Client: My target is a bacterial zinc finger DksA/TraR C4-type domain-containing protein, and the site is a largely helical surface. The binder is an antibody Fv, numbered sequentially along each chain.

Target: MAAMDKNKLVHFTKKLLTEYERVQKELGYLQTDIAELEGTSLVTEYEEKSSIEEQKDYILNFLTHDAAELKEIQLALQKTLDGTYGICERCGQTIEEDRLEAVPTGRYCKKCEEELEKEQR

Starting design: VH: QVQLQESGPGLVKPSETLSLTCTVSGGSIRGHSWSWIRQPPGKGLEWIGYIDDDENTNYNPSLKSRVTISVDTAKNQFSLNLNSVTAADTAVYYCARIYLWPDEDDDVIFIIYVWGQGTPVTVSS VL: DIVMTQSPLSLPVTPGEPASMSCRSSQSVVDSDGYNVLDWYLQKPGQSPQLLIYLADIRLSGVSDRFSGSGSGTNFTLKISRVEAEDVGVYYCMQSLHGLGTFGPGTKVDIK

Predicted starting complex, target first:
């Protein structure tokens, strides 16, 4: 099994770092939005409270997705440190470059992804 | 899980050469970069230098004239030679695996990811 | 030569409370790609150092989310949101811009 060449590793590491910065910034904006809603959620009329709770639920759903995405990026970046980035966690073969280009946090090669989907049926 | 273990004499006489070896287990030494760091008793950490996967070296300027880091791929080991030691070289010596990240202008940065257990070395008559 | 300083050098803490420490470089540690080349290590008593945070704010997988790093340029902070007994040790910042590593003097965190 051939290790990922250095230039390709640098390429994907920079993609991951760019995505880390983007997601981290989005998390910051969403946390500010929640704080503002809580700060302006002074008890007023029933109607206004219901609308604020709907907005908070919406933002909290995005926070949950971004937090999970950040953890996936952290794991992928850690693999670059380990020397295991781009290696399928199931079979140990190299993950296809076009899969990593589309989803840099990808953990499995195409074949193993299909096998895992079958096992979950 | 790569593991690193330092070995070498714990006592070295002044003016002689300190020689340490780091044995790498649970992974290959090839394709990675390696470093030495030291810590004098009761003091902070001092980076000594690294050797990259092409065997290019980079050393702390304060030690550069006395330091050699080398790799023995057949033994899966890398080593530190520090010439002309004095009492100031008394420290715990750590070997480490590092990751070198090239930046856009062909410069490099590094991150010290896996540390050895450390081996104490005393320089004394 | 880049000089790294840390403050405070000694940080007594109370379990359950937040803690904060800073690291300052004599020159910018921003590389040509715009990354802050500043890492945080923890050396627990009797142990080798371990990486906690790299590139100023990226937490290593497996490190508790109670730890967070921030800052840019020459001024960096490590925060612990709720201190626990296992957080005791010496925290070192390190820069490695241009492939030359420099550690700060360390912040010793200990329980009051």
């Amino acid at each position: 099994m051939a290790a990922m060449d250095k230039n390709k590793l640098v390429h994907f590491t920079k993609k991951l770092l760019t995505e880390y910065e983007r997601v981290q910034k989005e998390l910051g904006y969403l946390q500010t939005d929640i704080a503002e809603l809580e700060g302006t959620s002074l008890v007023t009329e029933y109607e206004e409270k219901s609308s604020i709770e709907e907005q908070k639920d919406y933002i909290l759903n995005f926070l949950t997705h971004d937090a999970a995405e950040l953890k996936e990026i952290q794991l992928a970046l850690q693999k670059t440190l380990d020397g295991t980035y781009g290696i399928c966690e199931r079979c140990g073969q190299t993950i296809e470059e076009d899969r990593l280009e589309a989803v840099p946090t990808g953990r499995y090669c195409k074949k193993c992804e299909e096998e895992l989907e079958k096992e979950q049926r | 899980q790569v593991q690193l273990q330092e070995s070498g004499p714990g006592l070295v006489k002044p003016s002689e050469t300190l020689s340490l070896t780091c044995t790498v287990s649970g992974g290959s030494i090839r394709g990675h970069s390696w470093s030495w760091i030291r810590q004098p008793p009761g003091k902070g950490l001092e980076w000594i230098g690294y050797i990259d996967d092409d065997e290019n070296t980079n050393y702390n300027p304060s030690l550069k004239s006395r330091v050699t880091i080398s790799v023995d791929t057949a033994k899966n080991q890398f080593s530190l030679n520090l010439n002309s030691v004095t009492a100031a070289d008394t420290a715990v010596y750590y070997c480490a695996r590092i990751y070198l990240w090239p930046d856009e202008d062909d410069d490099v940065i590094f991150i010290i990811y896996v540390w050895g257990q450390g081996t104490p070395v005393t320089v004394s008559s | 030569d880049i000089v790294m300083t840390q403050s405070p050098l000694s940080l007594p803490v109370t379990p359950g409370e937040p803690a904060s420490m800073s690291c300052r470089s004599s020159q910018s540690v921003v590389d040509s790609d715009g990354y802050n080349v500043l890492d945080w290590y923890l050396q627990k008593p009797g142990q080798s150092p371990q990486l906690l945070i790299y590139l100023a704010d990226i937490r290593l997988s497996g490190v508790s989310d109670r730890f967070s790093g921030s800052g840019s340029g020459t001024n960096f902070t490590l925060k612990i949101s709720r201190v626990e007994a296992e957080d005791v040790g010496v925290y070192y910042c390190m820069q490695s811009l241009h492939g030359l590593g420099t550690f700060g003097p360390g912040t010793k965190v200990d329980i009051k």

Consultant: All structures and outcomes here are computed predictions, untested by experiment. The site offers hydrophobic Leu17, Leu77 and Leu81, along with charged Lys6, Lys14 and Asp82. I label binder residues heavy or light; the rest are the target's.

Client: The first step is heavy Tyr99Leu + light Tyr35Val + light Arg59Leu. The tyrosines rest on Leu81 and Leu17 respectively, and the arginine grazes Tyr20 and Gln74. What happens?

Consultant: It comes out far behind the start in the prediction and is dropped. Heavy Leu99 still meets Leu81 and light Leu59 brushes Gln74, but light Val35 loses Leu17. Valine is probably too short, though the three effects cannot be separated.

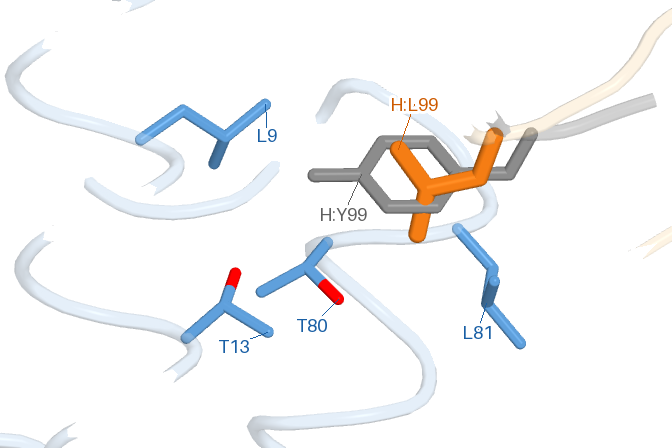
Heavy Tyr99Leu beside Thr13 and Leu81, with the old side chain gray, the new one orange and target residues blue. These views use one predicted model apiece and draw its polar contacts as dashes; the text follows the consensus of the predictions, so the two can differ.

Client: What about light Ser61Gly, in CDR-L2? The serine lies against Gln78, with a backbone hydrogen bond to it.

Consultant: Predicted binding is essentially unchanged, so serine stays. Glycine gives up the packing but keeps the bond, which needs no binder side chain.

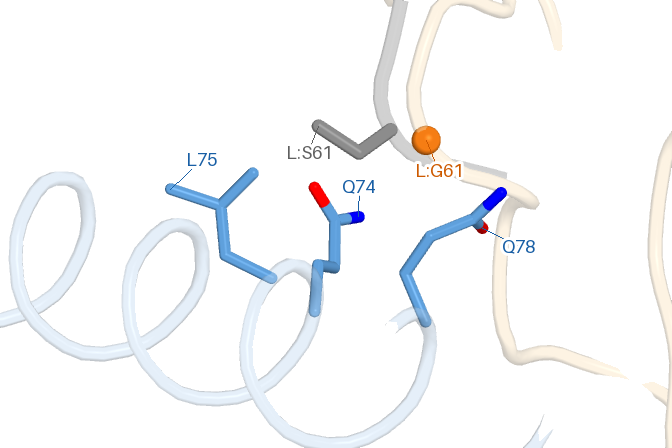
Light Ser61Gly with target Gln74, Leu75 and Gln78.

Client: And light Asp57Ser? This aspartate has a backbone hydrogen bond to Tyr20.

Consultant: The substitution is predicted to improve binding and is carried forward. Serine bonds to Gln24 through both backbone and side chain, and light Ile58 gains Leu17. Removing the charge may let the loop settle closer.

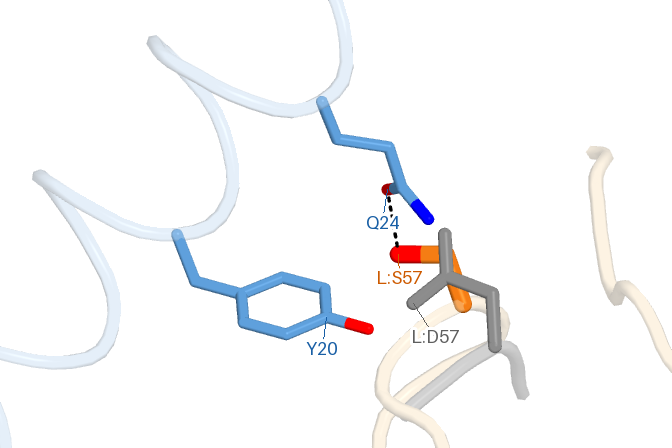
Light Asp57Ser with target Tyr20 and Gln24.

Client: Next is heavy Tyr99His + light Arg59Tyr. The tyrosine now hydrogen-bonds to Thr13 and touches Thr80 and Leu81, while the arginine makes a backbone bond to Tyr20.

Consultant: It is about level with the best design so far and is not kept. Histidine retains only Leu81, and light Tyr59 makes a backbone bond to Gln74. Gains elsewhere, including heavy Ile111 against Leu81, may offset the losses.

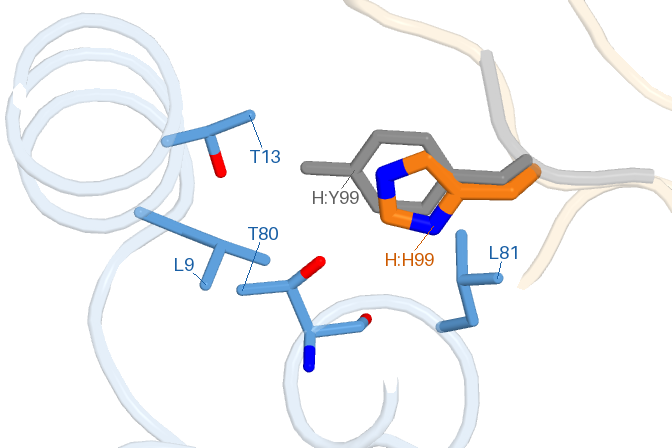
Heavy Tyr99His with target Leu9, Thr13, Thr80 and Leu81.

Client: How does heavy Tyr113Thr + light Ile58Thr fare? The tyrosine hydrogen-bonds to Gln78 and Asp82 and leans on both and on Leu81. The isoleucine touches Leu17, Tyr20 and Leu77.

Consultant: The pair is computed to be favorable, and both are kept. Heavy Thr113 holds only Leu81, and light Thr58 keeps Leu17 and Tyr20. Heavy Trp101 gains Lys14 and light Ser61 gains Gln74, but other contacts vanish, so the contacts alone do not explain the benefit.

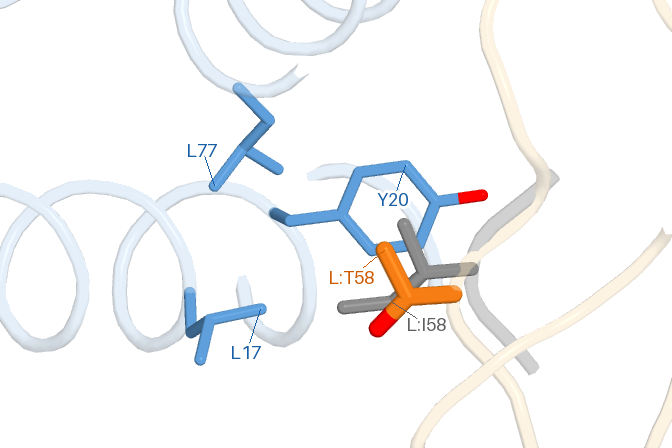
Light Ile58Thr with target Leu17, Tyr20 and Leu77.

Client: Then comes heavy His32Phe + heavy Ser33Asp + heavy Pro102Ala. The histidine skims Asp82 and Gly83, the serine has no lasting contact, and the proline now just grazes Val10.

Consultant: This step is expected to enhance affinity and becomes the best design so far. Phenylalanine settles against Asp82 and Gly83, aspartate takes over the Lys6 salt bridge from heavy Asp53, and alanine sits clear of the target. Lys6 also gains packing from heavy Tyr99 and a backbone bond from heavy Leu100. Enclosing that lysine plausibly helps, though no substitution is tested alone.

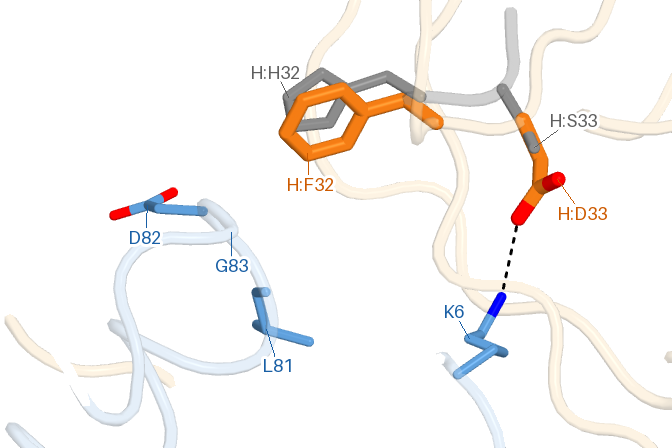
Heavy His32Phe + heavy Ser33Asp with target Lys6, Asp82 and Gly83.

Client: What of heavy Leu100Tyr + light Tyr35Ser? The leucine has that bond to Lys6, and the tyrosine covers Lys14 and Leu17.

Consultant: It is inferior by the score and is set aside. The backbone bond survives, but light Ser35 has no stable contact and heavy Tyr99 loses Lys6. As with valine earlier, a small residue at light 35 probably leaves Leu17 less covered.

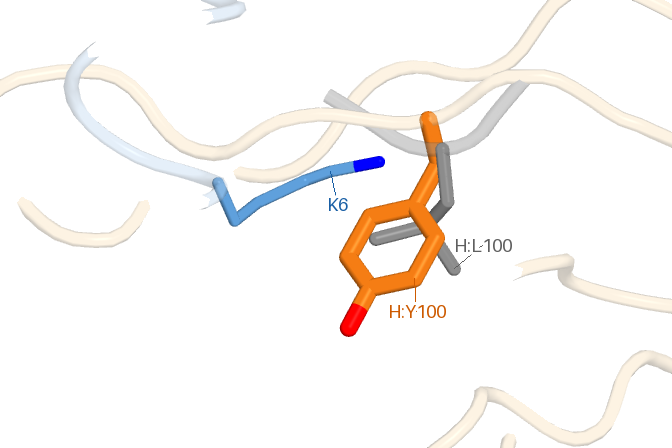
Heavy Leu100Tyr with target Lys6.

Client: And heavy Asp106Gly + heavy Val108Pro + light Leu100Thr? None of these CDR3 residues consistently touches the target.

Consultant: The prediction hardly moves, and they are not adopted. The replacements also stay off the target, which likely explains the tolerance.

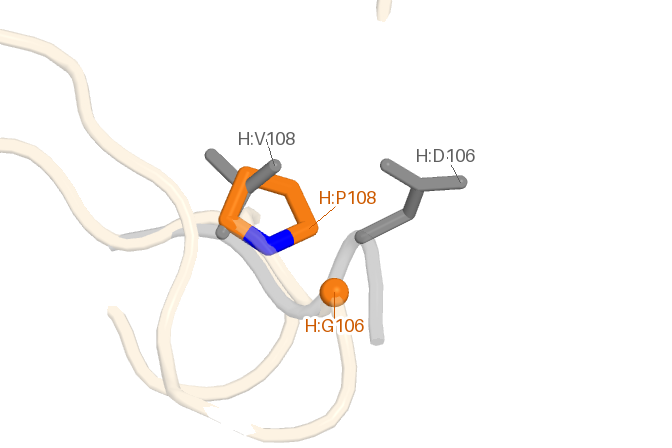
Heavy Asp106Gly + heavy Val108Pro, with no target residue near enough to draw.

Client: Consider light Tyr54Asn + light Arg59Lys. The framework tyrosine sits against Leu81, and the arginine has backbone bonds to Tyr20 and Gln74.

Consultant: This is predicted to impair binding severely, so both are discarded. Lysine preserves those bonds, but asparagine leaves Leu81 and merely brushes Leu17. Asp82 also loses heavy Phe32 and its salt bridge with heavy Arg97. The missing ring is the likelier cause, since a small amide covers leucine poorly.

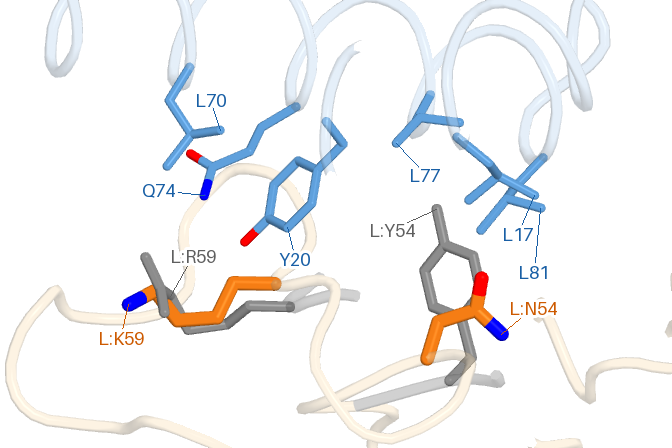
Light Tyr54Asn + light Arg59Lys with target Leu17, Tyr20, Gln74 and Leu81.

Client: What does heavy Arg97Ser + heavy Tyr99Lys do? The arginine pairs with Asp82 and bonds to the Leu81 backbone. The tyrosine touches Lys6, Leu9, Thr13 and Leu81, hydrogen-bonding to Thr13.

Consultant: It is computed to be unfavorable and is not retained. Serine loses contact, while lysine touches Leu81 and bonds to the Thr80 backbone. Lys6 switches back from heavy Asp33 to heavy Asp53. Losing both the arginine's charge pair and the broad ring may account for the decline.

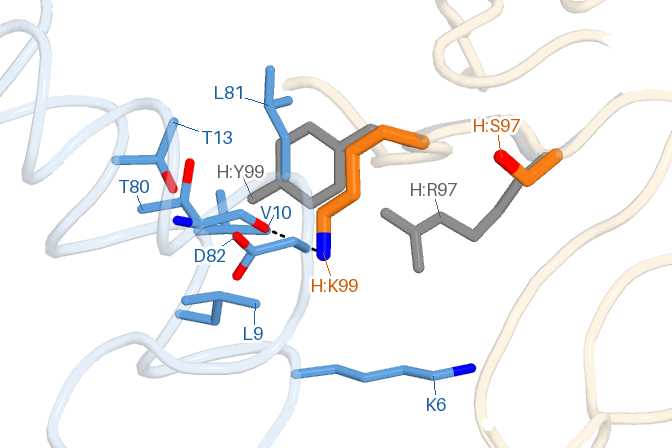
Heavy Arg97Ser + heavy Tyr99Lys with target Lys6, Thr13, Thr80, Leu81 and Asp82.

Client: How about heavy Phe32Thr + light Tyr54Gln? The phenylalanine lies over Asp82 and Gly83, the tyrosine over Leu81.

Consultant: The pair is expected to reduce affinity greatly and is rejected. The antibody cannot be placed reliably on the target, so its new contacts are unknown. Both steps that remove light Tyr54 fall far behind, suggesting that its ring matters, although neither isolates it.

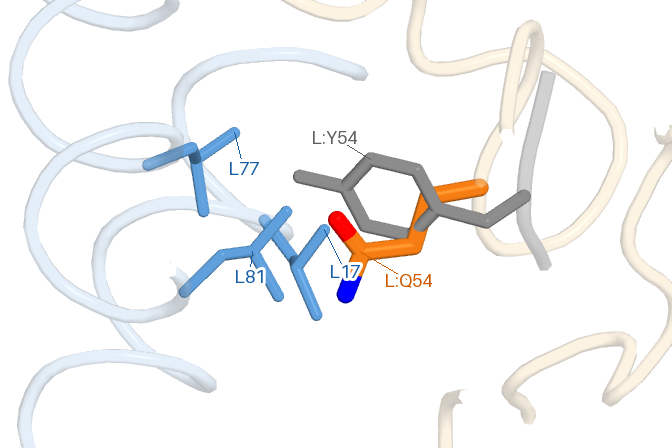
Light Tyr54Gln with target Leu17, Leu77 and Leu81.

Client: Now heavy Leu100Phe + light Thr58Ser + light Ser61Gly. The leucine has its backbone bond to Lys6, the threonine meets Leu17 and Tyr20, and the serine meets Gln74 and Gln78.

Consultant: That comes out behind in the prediction and is left out. Phenylalanine keeps the Lys6 bond, and glycine has just a backbone bond to Gln78. Light Ser58 loses Leu17, and heavy Trp101 loses Thr13. Threonine's missing methyl group may contribute by uncovering Leu17.

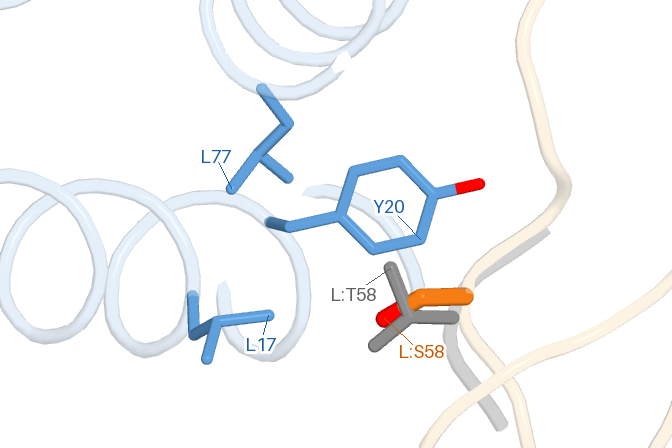
Light Thr58Ser with target Leu17, Tyr20 and Leu77.

Client: And heavy Arg30Ser + heavy Thr113Val? The arginine has no regular target partner, and the threonine touches Leu81.

Consultant: By the score it is roughly a tie, so neither is kept. Serine stays off the target, valine still meets Leu81, and heavy Phe32 loses Asp82. Valine resembles threonine in shape, so the hydroxyl seems dispensable.

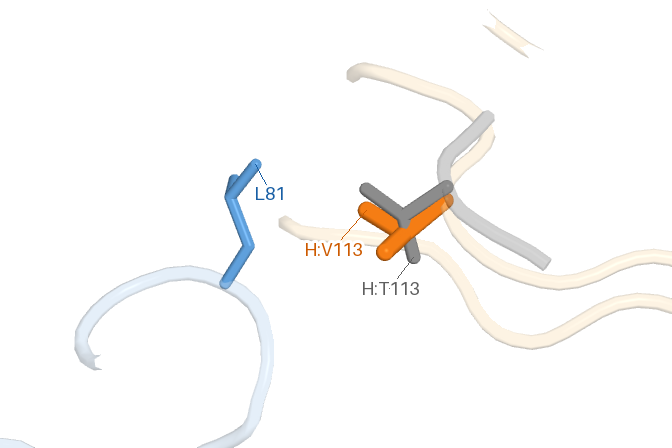
Heavy Thr113Val with target Leu81.

Client: What about light Ser57Tyr, where the serine has a backbone bond to Gln24?

Consultant: Expected affinity is much the same, and serine remains. Tyrosine makes the same bond, so side-chain size appears to matter little here.

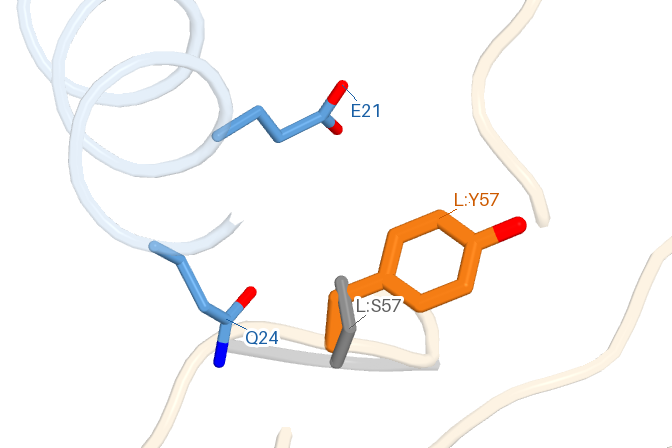
Light Ser57Tyr with target Glu21 and Gln24.

Client: Which design is best overall?

Consultant: The one with heavy His32Phe + heavy Ser33Asp + heavy Pro102Ala + heavy Tyr113Thr + light Asp57Ser + light Ile58Thr. It comes out far ahead of the start in the prediction, with a confidently modelled interface.

Final design: VH: QVQLQESGPGLVKPSETLSLTCTVSGGSIRGFDWSWIRQPPGKGLEWIGYIDDDENTNYNPSLKSRVTISVDTAKNQFSLNLNSVTAADTAVYYCARIYLWADEDDDVIFIITVWGQGTPVTVSS VL: DIVMTQSPLSLPVTPGEPASMSCRSSQSVVDSDGYNVLDWYLQKPGQSPQLLIYLASTRLSGVSDRFSGSGSGTNFTLKISRVEAEDVGVYYCMQSLHGLGTFGPGTKVDIK

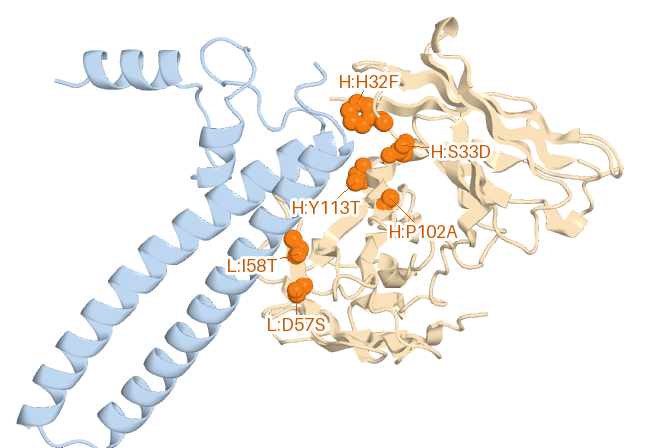
The final complex, with the target pale blue, the binder pale orange and side chains that differ from the start as orange spheres.

Client: So what does this target want from a binder?

Consultant: The predictions favor aromatic cover for its leucines: light Tyr54 and heavy Tyr99 on Leu81, and light Tyr35 on Leu17, assisted by light Leu55 and light Thr58. Heavy Trp101 covers Val10 and Thr13, and heavy Phe32 covers Asp82 and Gly83. Complementary charges complete the site, pairing heavy Asp33 with Lys6, light Asp33 with Lys14, and heavy Arg97 with Asp82.

They also favor an uncharged residue over aspartate at light 57, and accept compact threonine or valine at heavy 113. They argue against shrinking light Tyr54 or light Tyr35, or replacing heavy Arg97 and heavy Tyr99 together, though those warnings all rest on combined substitutions.